User: The target is the ATP-dependent DNA helicase RecQ from Staphylococcus.

Target sequence, possibly a single domain: MILQLKKLLSNEVEVFTTPFKQKATEKVFINTVEGVDRVLFSQLVEVRKKLSDKLTIAPVSIFSDYTLEEFAKRKPASKQDMINIDGVGSYKLKHYCPAFLETIQNYKAKV

Starting nanobody, numbered sequentially along the chain: QVQLQESGGGLVQPGGSLRLSCAASGTSASFIDSGWYRQAPGKERELVASISFLGNKKYAESVEGRFTISRDNVKNTLYLQMNSLKPEDTAMYYCRDDFLESWGQGTQVTVSS

Predicted starting complex, target first:
Amino acid sequence: MILQLKKLLSNEVEVFTTPFKQKATEKVFINTVEGVDRVLFSQLVEVRKKLSDKLTIAPVSIFSDYTLEEFAKRKPASKQDMINIDGVGSYKLKHYCPAFLETIQNYKAKV
Amino acid sequence: QVQLQESGGGLVQPGGSLRLSCAASGTSASFIDSGWYRQAPGKERELVASISFLGNKKYAESVEGRFTISRDNVKNTLYLQMNSLKPEDTAMYYCRDDFLESWGQGTQVTVSS
């Protein structure tokens, strides 16, 4: 109920409907339909694990799965692009994002 | 409170080789992103080589093909292998841990005939 309702009311960009009505901040899980690149996502998960192991912190303290799925979908090309993604604040942009940005850049160069 | 200590500098003739080491102490989170810099008298400090967390290496054009950066994650040590040294490589060499924003104290490399 709440996911479908939020999709209709709060996220006008994420749905397959007309733009005049569906512009909402919907956090609907339809990422498989919206083209989350699962190969890239798995690489980002590996980067998160390596970084969390090196820092001795939980992987979710780096980035949530949701944020990594957004990275795999949007494929940000710069820190400026990354700061606009939910879960990326100034600390994480400075300290964590460089490894993920490099992974995305390398991935895009090899397709 | 991390401390970085360079070693391996010295006096060498042109065409010679040196291997610089930078040991980190005080944390296990060192050398996530790191590099070697150098500063010659009267010049600004410049990047010589960098290595990213993923292992991507970049070199200044003036040293590419002659210098090799590497990292030992078990020993928490950063290296710079310098081959085919030239007089213009004479400088104070510094290691930097970019993640921790920390510098070493430097080691002098002098290439002189």
């Amino acid at each position: 109920m709440i996911l479908q309702l939020k999709k209709l009311l709060s996220n006008e960009v994420e749905v397959f409907t007309t733009p005049f009505k569906q512009k909402a901040t919907e956090k609907v899980f339809i990422n498989t339909v919206e083209g989350v690149d699962r190969v890239l996502f798995s690489q980002l998960v590996e980067v998160r694990k390596k970084l969390s192991d090196k820092l001795t912190i939980a992987p979710v303290s780096i980035f949530s799965d949701y944020t990594l799925e957004e990275f795999a979908k949007r494929k940000p090309a710069s820190k400026q692009d990354m700061i606009n993604i939910d879960g990326v604040g100034s600390y994480k942009l400075k300290h964590y994002c460089p490894a993920f940005l490099e992974t995305i850049q390398n991935y895009k160069a090899k397709v | 409170q991390v401390q970085l200590q360079e070693s391996g500098g010295g006096l060498v003739q042109p065409g010679g080789s040196l291997r610089l080491s930078c040991a980190a102490s005080g944390t296990s989170a060192s050398f996530i992103d790191s590099g070697w810099y150098r500063q010659a008298p009267g010049k600004e400090r410049e990047l010589v080589a960098s290595i990213s967390f993923l292992g991507n290496k970049k070199y200044a054009e003036s040293v590419e093909g002659r210098f090799t950066i590497s990292r030992d994650n078990v020993k928490n040590t950063l290296y710079l292998q310098m081959n085919s040294l030239k007089p213009e490589d004479t400088a104070m060499y510094y290691c930097r841990d970019d993640f921790l924003e920390s510098w070493g104290q430097g080691t002098q490399v002098t290439v002189s005939s």

Advisor: All structures and changes in binding described here are computed, and none is confirmed by measurement.

User: The first candidate is L54D. In the binder's CDR2, Leu54 rests against the target's Glu102 and Thr103. What does aspartate do there?

Advisor: It is predicted to diminish binding sharply, and no reliable bound arrangement emerges. The likely cause is that a nonpolar contact gives way to a negative charge beside the already negative Glu102.

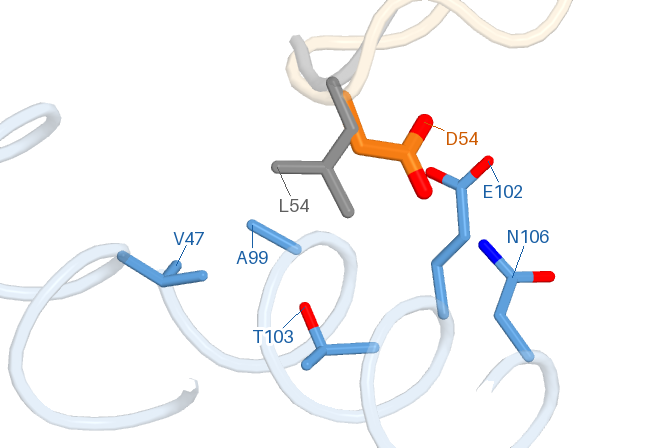
L54D laid onto the earlier design's pose near Glu102 and Thr103, with the old side chain gray, the new one orange and target residues blue. Only one of the repeated predictions is pictured each time, with dashes for its possible hydrogen bonds; some don't hold up in repeat predictions, and the text doesn't count them.

User: What about A29E in CDR1? Ala29 only grazes the target's Lys54 and Leu55.

Advisor: This candidate is inferior by the score. Glu29 lies against Leu55 but forms no salt bridge with Lys54, so it may bring a charge to a greasy surface without compensation.

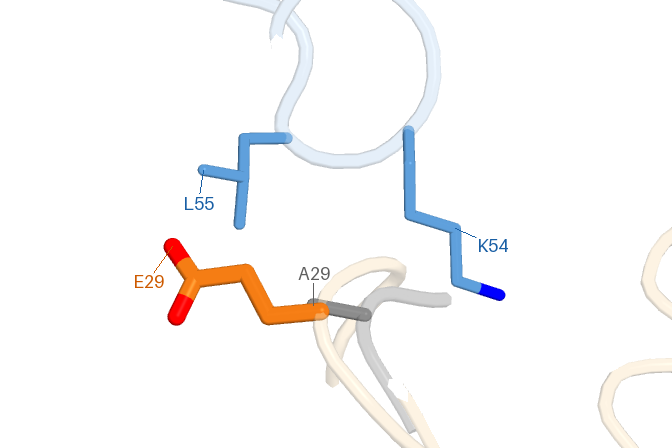
A29E with the target's Lys54 and Leu55.

User: How does L54W fare, putting tryptophan in place of the leucine that touches Glu102 and Thr103?

Advisor: It is computed to be highly unfavorable, with no dependable model of the complex. The rigid double ring is probably too bulky for this spot.

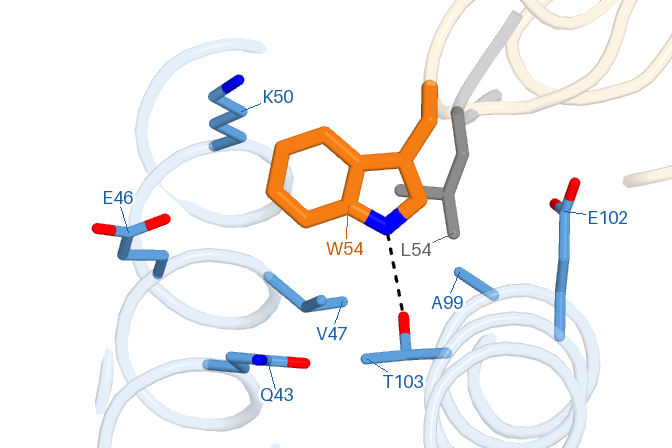
L54W with target residues including Val47, Ala99, Glu102 and Thr103.

User: Asn56 in CDR2 touches the target's Glu102 and hydrogen-bonds to it. What happens with N56R?

Advisor: The replacement is predicted to weaken binding. Yet Arg56 lies along Glu102, forms a salt bridge with it and hydrogen-bonds to the target's Asn106. The binder's Phe99 also gains a backbone hydrogen bond to His95, and its Glu101 settles against Lys94. These contacts do not explain the loss, though immobilizing and desolvating a long, charged side chain may be costly.

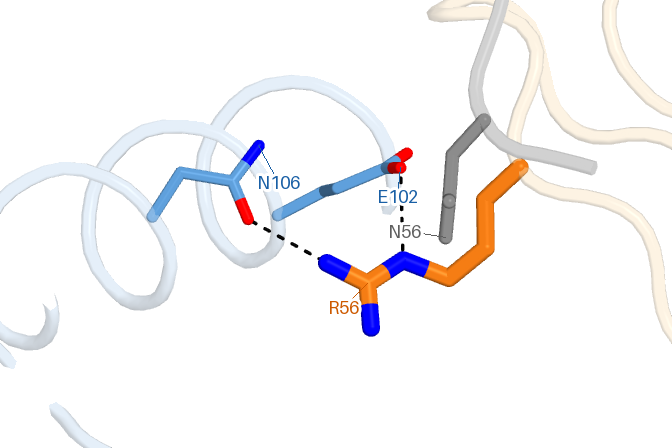
N56R with the target's Glu102 and Asn106.

User: Phe53 in CDR2 nestles among the target's Lys50, Leu51, Lys54 and Ala99. What is the result of F53W?

Advisor: Predicted binding diminishes greatly, and the nanobody cannot be placed with confidence. Leu51, Ala99 and the lysines' hydrocarbon stems seem to form a nonpolar pocket that fits a phenyl ring with little room to spare.

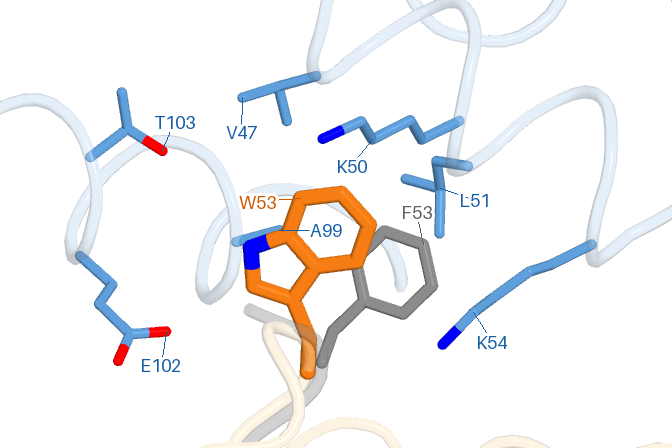
F53W with target residues including Lys50, Leu51, Lys54 and Ala99.

User: And L54M, exchanging the leucine against Glu102 and Thr103 for methionine?

Advisor: The score is essentially unchanged, so leucine stays. Met54 contacts the target's Val47 and Ala99 instead, apparently trading one patch of packing for another of similar value.

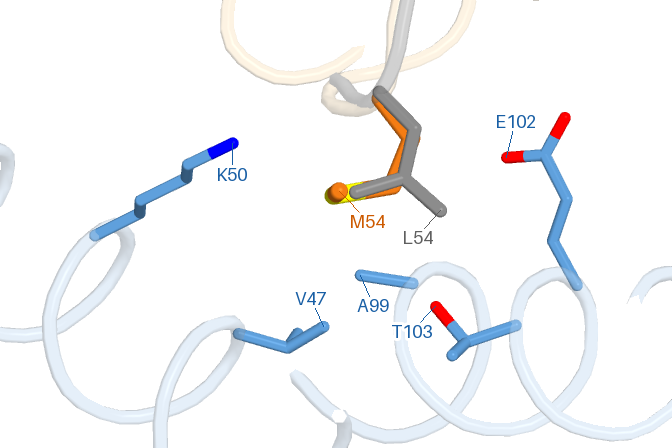
L54M with target residues including Val47, Ala99, Glu102 and Thr103.

User: L54Y puts tyrosine at that same position by Glu102 and Thr103. How does it compare?

Advisor: It is far inferior by the score and yields no trustworthy pose. Together with tryptophan, this suggests that the site accommodates aliphatic chains much more readily than large rings.

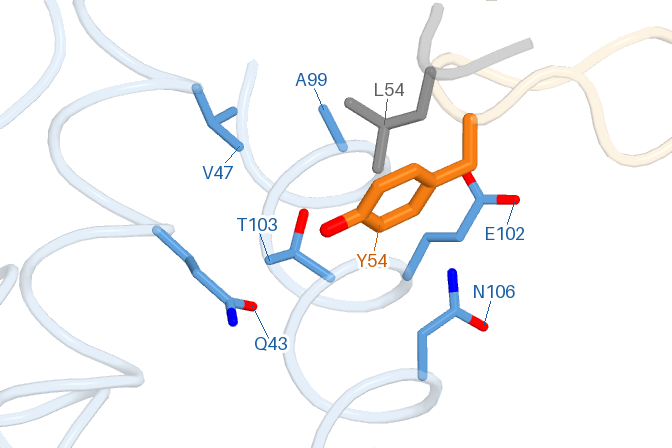
L54Y with target residues including Val47, Glu102, Thr103 and Asn106.

User: In CDR3, Phe99 leans on the target's Leu55 and His95. What does F99D do?

Advisor: A large weakening of binding is predicted, and the docking becomes uncertain. Aspartate probably cannot replace the ring's broad contact, and burying its charge beside Leu55 would be expensive.

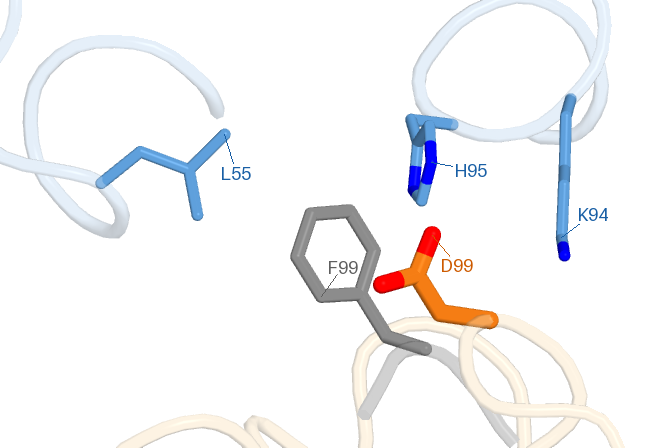
F99D with the target's Leu55, Lys94 and His95.

User: F53Y adds a hydroxyl to the ring lying among Lys50, Leu51, Lys54 and Ala99. What follows?

Advisor: Even this small addition is computed to be very unfavorable, leaving no convincing bound structure. As with tryptophan, the pocket may lack space for a larger ring, or a partner for its polar group.

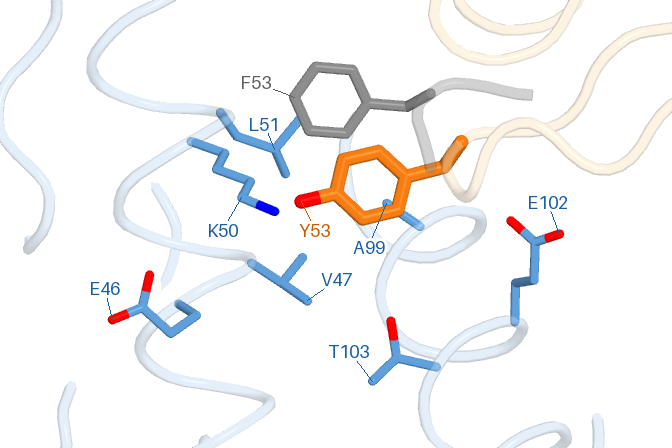
F53Y with target residues including Val47, Lys50, Leu51 and Ala99.

User: Ser30 in CDR1 hydrogen-bonds through its backbone to the target's Lys54. How about S30A?

Advisor: It is predicted to boost binding, and this candidate becomes the working design. Ala30 keeps the same bond, which needs no hydroxyl. The contacts do not account for the gain; alanine might favor the loop's bound shape.

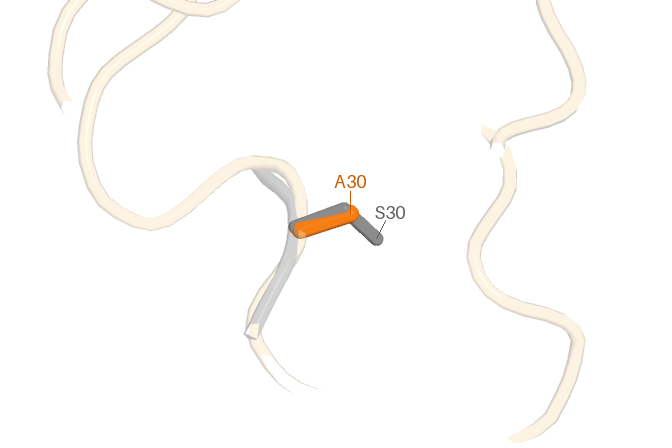
S30A, with no target residue close enough to be drawn.

User: In this working design, the binder's Ser28 just brushes the target's Lys54. What does S28P change?

Advisor: Predicted binding stays about level, so serine is retained. Pro28 makes a backbone hydrogen bond to Lys54, and the loop seems to tolerate the stiffer residue without profiting from it.

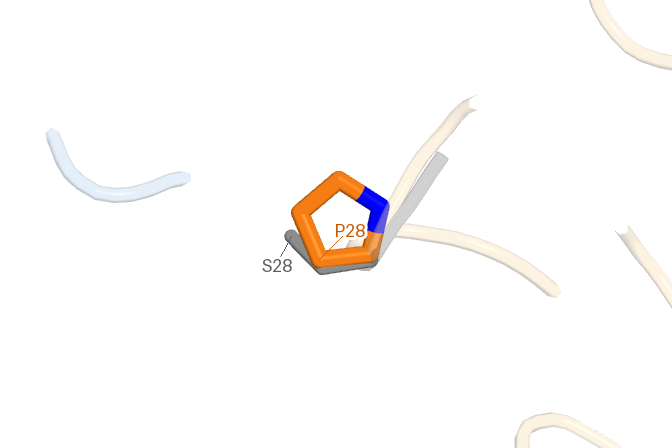
S28P, with no target residue within drawing range.

User: The binder's Phe99 now touches the target's Leu55, His95 and Tyr96. What about F99T?

Advisor: The replacement is predicted to diminish binding. Thr99 keeps only the His95 contact, although the binder's framework residue Asn73 gains a hydrogen bond to Lys54. Threonine is probably too small to span the patch that the ring covers.

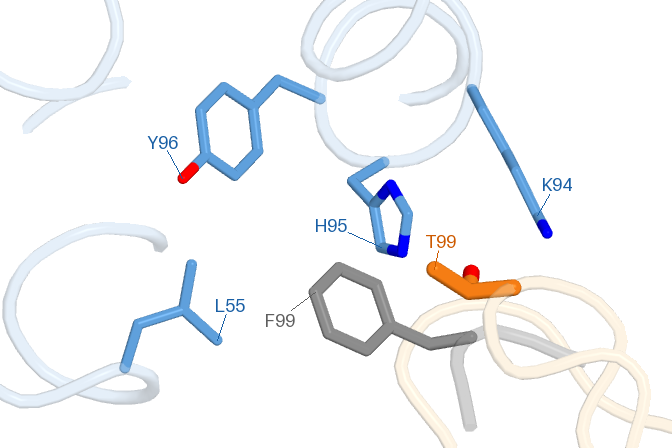
F99T with the target's Leu55, Lys94, His95 and Tyr96.

User: Glu101 in CDR3 forms a salt bridge with the target's Lys94. How does E101Q fare?

Advisor: It is computed to be unfavorable. Gln101 touches Lys94 and hydrogen-bonds to it, but is neutral. Since the two side chains are nearly the same shape, the charge pairing likely matters.

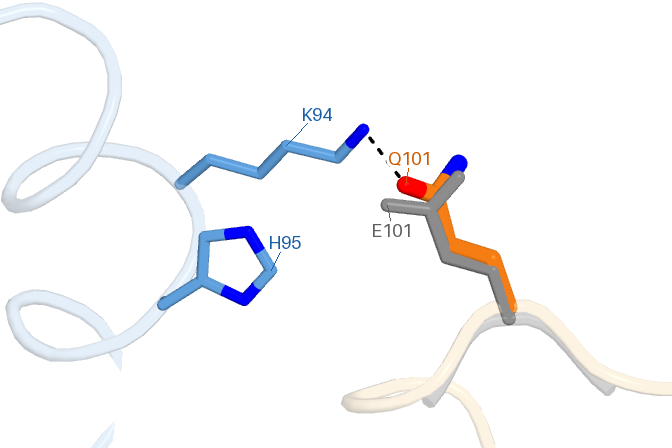
E101Q with the target's Lys94 and His95.

User: What does N56T do to the asparagine that touches and hydrogen-bonds to the target's Glu102?

Advisor: This candidate is superior by the score and becomes the working design, carrying S30A along. Thr56 keeps the hydrogen bond with less packing against Glu102. A compact hydroxyl side chain may make that bond while giving up less freedom than asparagine or arginine.

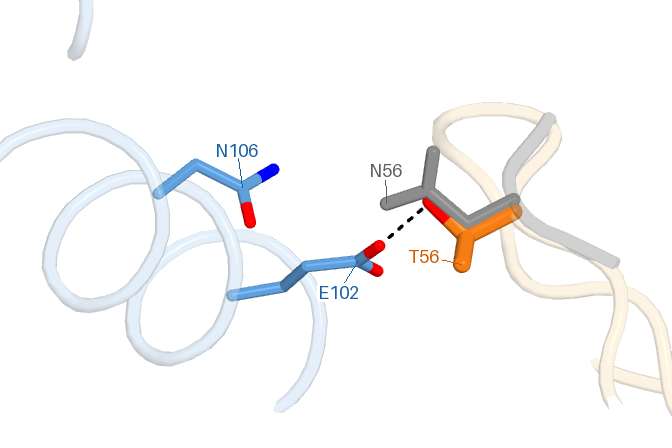
N56T with the target's Glu102 and Asn106.

User: Ile32 in CDR1 sits against the target's Leu51, Lys54 and Leu55. What happens with I32L?

Advisor: Binding is predicted to weaken. Leu32 still reaches Lys54 and Leu55 but loses Leu51. The isomers are similarly hydrophobic, so isoleucine's branching near the backbone probably gives the closer fit.

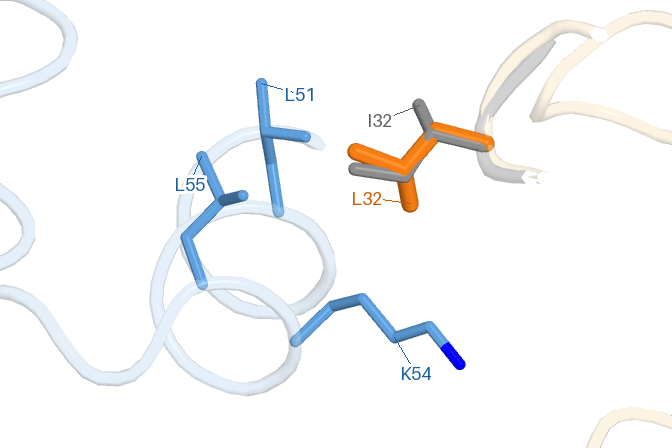
I32L with the target's Leu51, Lys54 and Leu55.

User: Leu100 in CDR3 has no persistent contact with the target. What is the effect of L100F?

Advisor: It is predicted to strengthen binding and joins S30A and N56T in the working design. Phe100 makes no lasting target contact either, but the binder's Ala29 now rests on the target's Lys54, and Asn73 hydrogen-bonds to that lysine. The effect is presumably indirect, perhaps through how the loops sit.

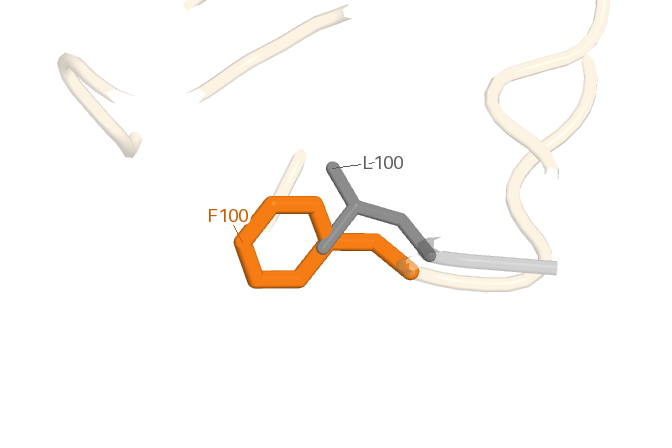
L100F, with no target residue near enough to be shown.

User: And L54I, swapping the leucine against Glu102 and Thr103 for its isomer?

Advisor: The computed effect is about neutral, so leucine remains. Ile54 touches Glu102 but not Thr103, and the binder's Phe99 loses its backbone hydrogen bond to His95. Like methionine, isoleucine seems to supply enough nonpolar surface without excess bulk.

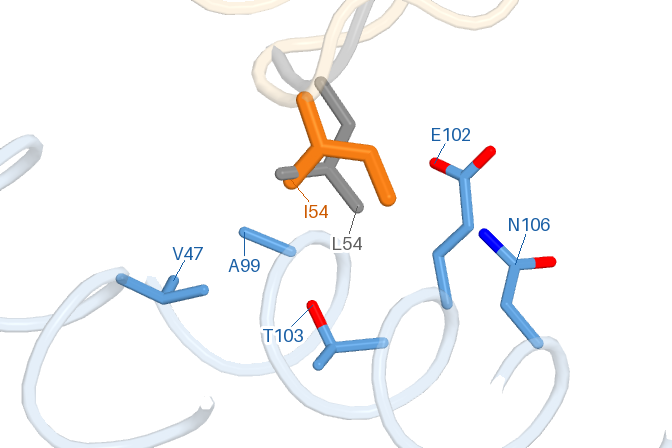
L54I with target residues including Val47, Ala99, Glu102 and Thr103.

User: Which design is best overall?

Advisor: The one combining S30A, N56T and L100F. It is far superior to the start by the score, and its interface is predicted with confidence.

Its sequence is: QVQLQESGGGLVQPGGSLRLSCAASGTSAAFIDSGWYRQAPGKERELVASISFLGTKKYAESVEGRFTISRDNVKNTLYLQMNSLKPEDTAMYYCRDDFFESWGQGTQVTVSS

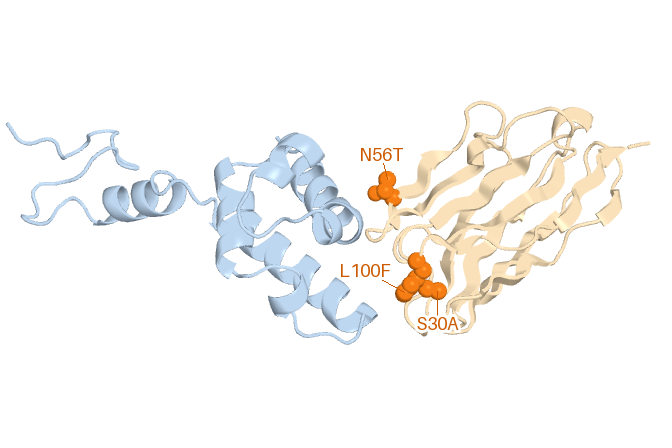
The whole final complex, with the target pale blue, the binder pale orange and the side chains that differ from the start as orange spheres.

User: What does this target want from a binder?

Advisor: The predictions favor a closely fitted nonpolar core against the target's helices. The binder's Phe53 sits among Lys50, Leu51, Lys54 and Ala99, its Ile32 meets Leu51, Lys54 and Leu55, and its Phe99 covers Leu55, His95 and Tyr96. Binder position 54 suits a medium aliphatic chain, with leucine, methionine and isoleucine about equal.

Around this core, the models favor short hydrogen-bonding side chains, Ser52 and Thr56, facing the target's Glu102, and a negative Glu101 facing its Lys94. The target's Lys54 is held by the binder's Ala29, the backbone of Ala30, and Asn73. Phenylalanine is preferred to leucine at binder position 100, apparently indirectly.

In the binder, the predictions argue against enlarging the ring at 53, large aromatics at 54, acids at 29, 54 or 99, and a small residue at 99. They also disfavor leucine at 32, a neutral amide at 101, and arginine at 56 despite its extra contacts.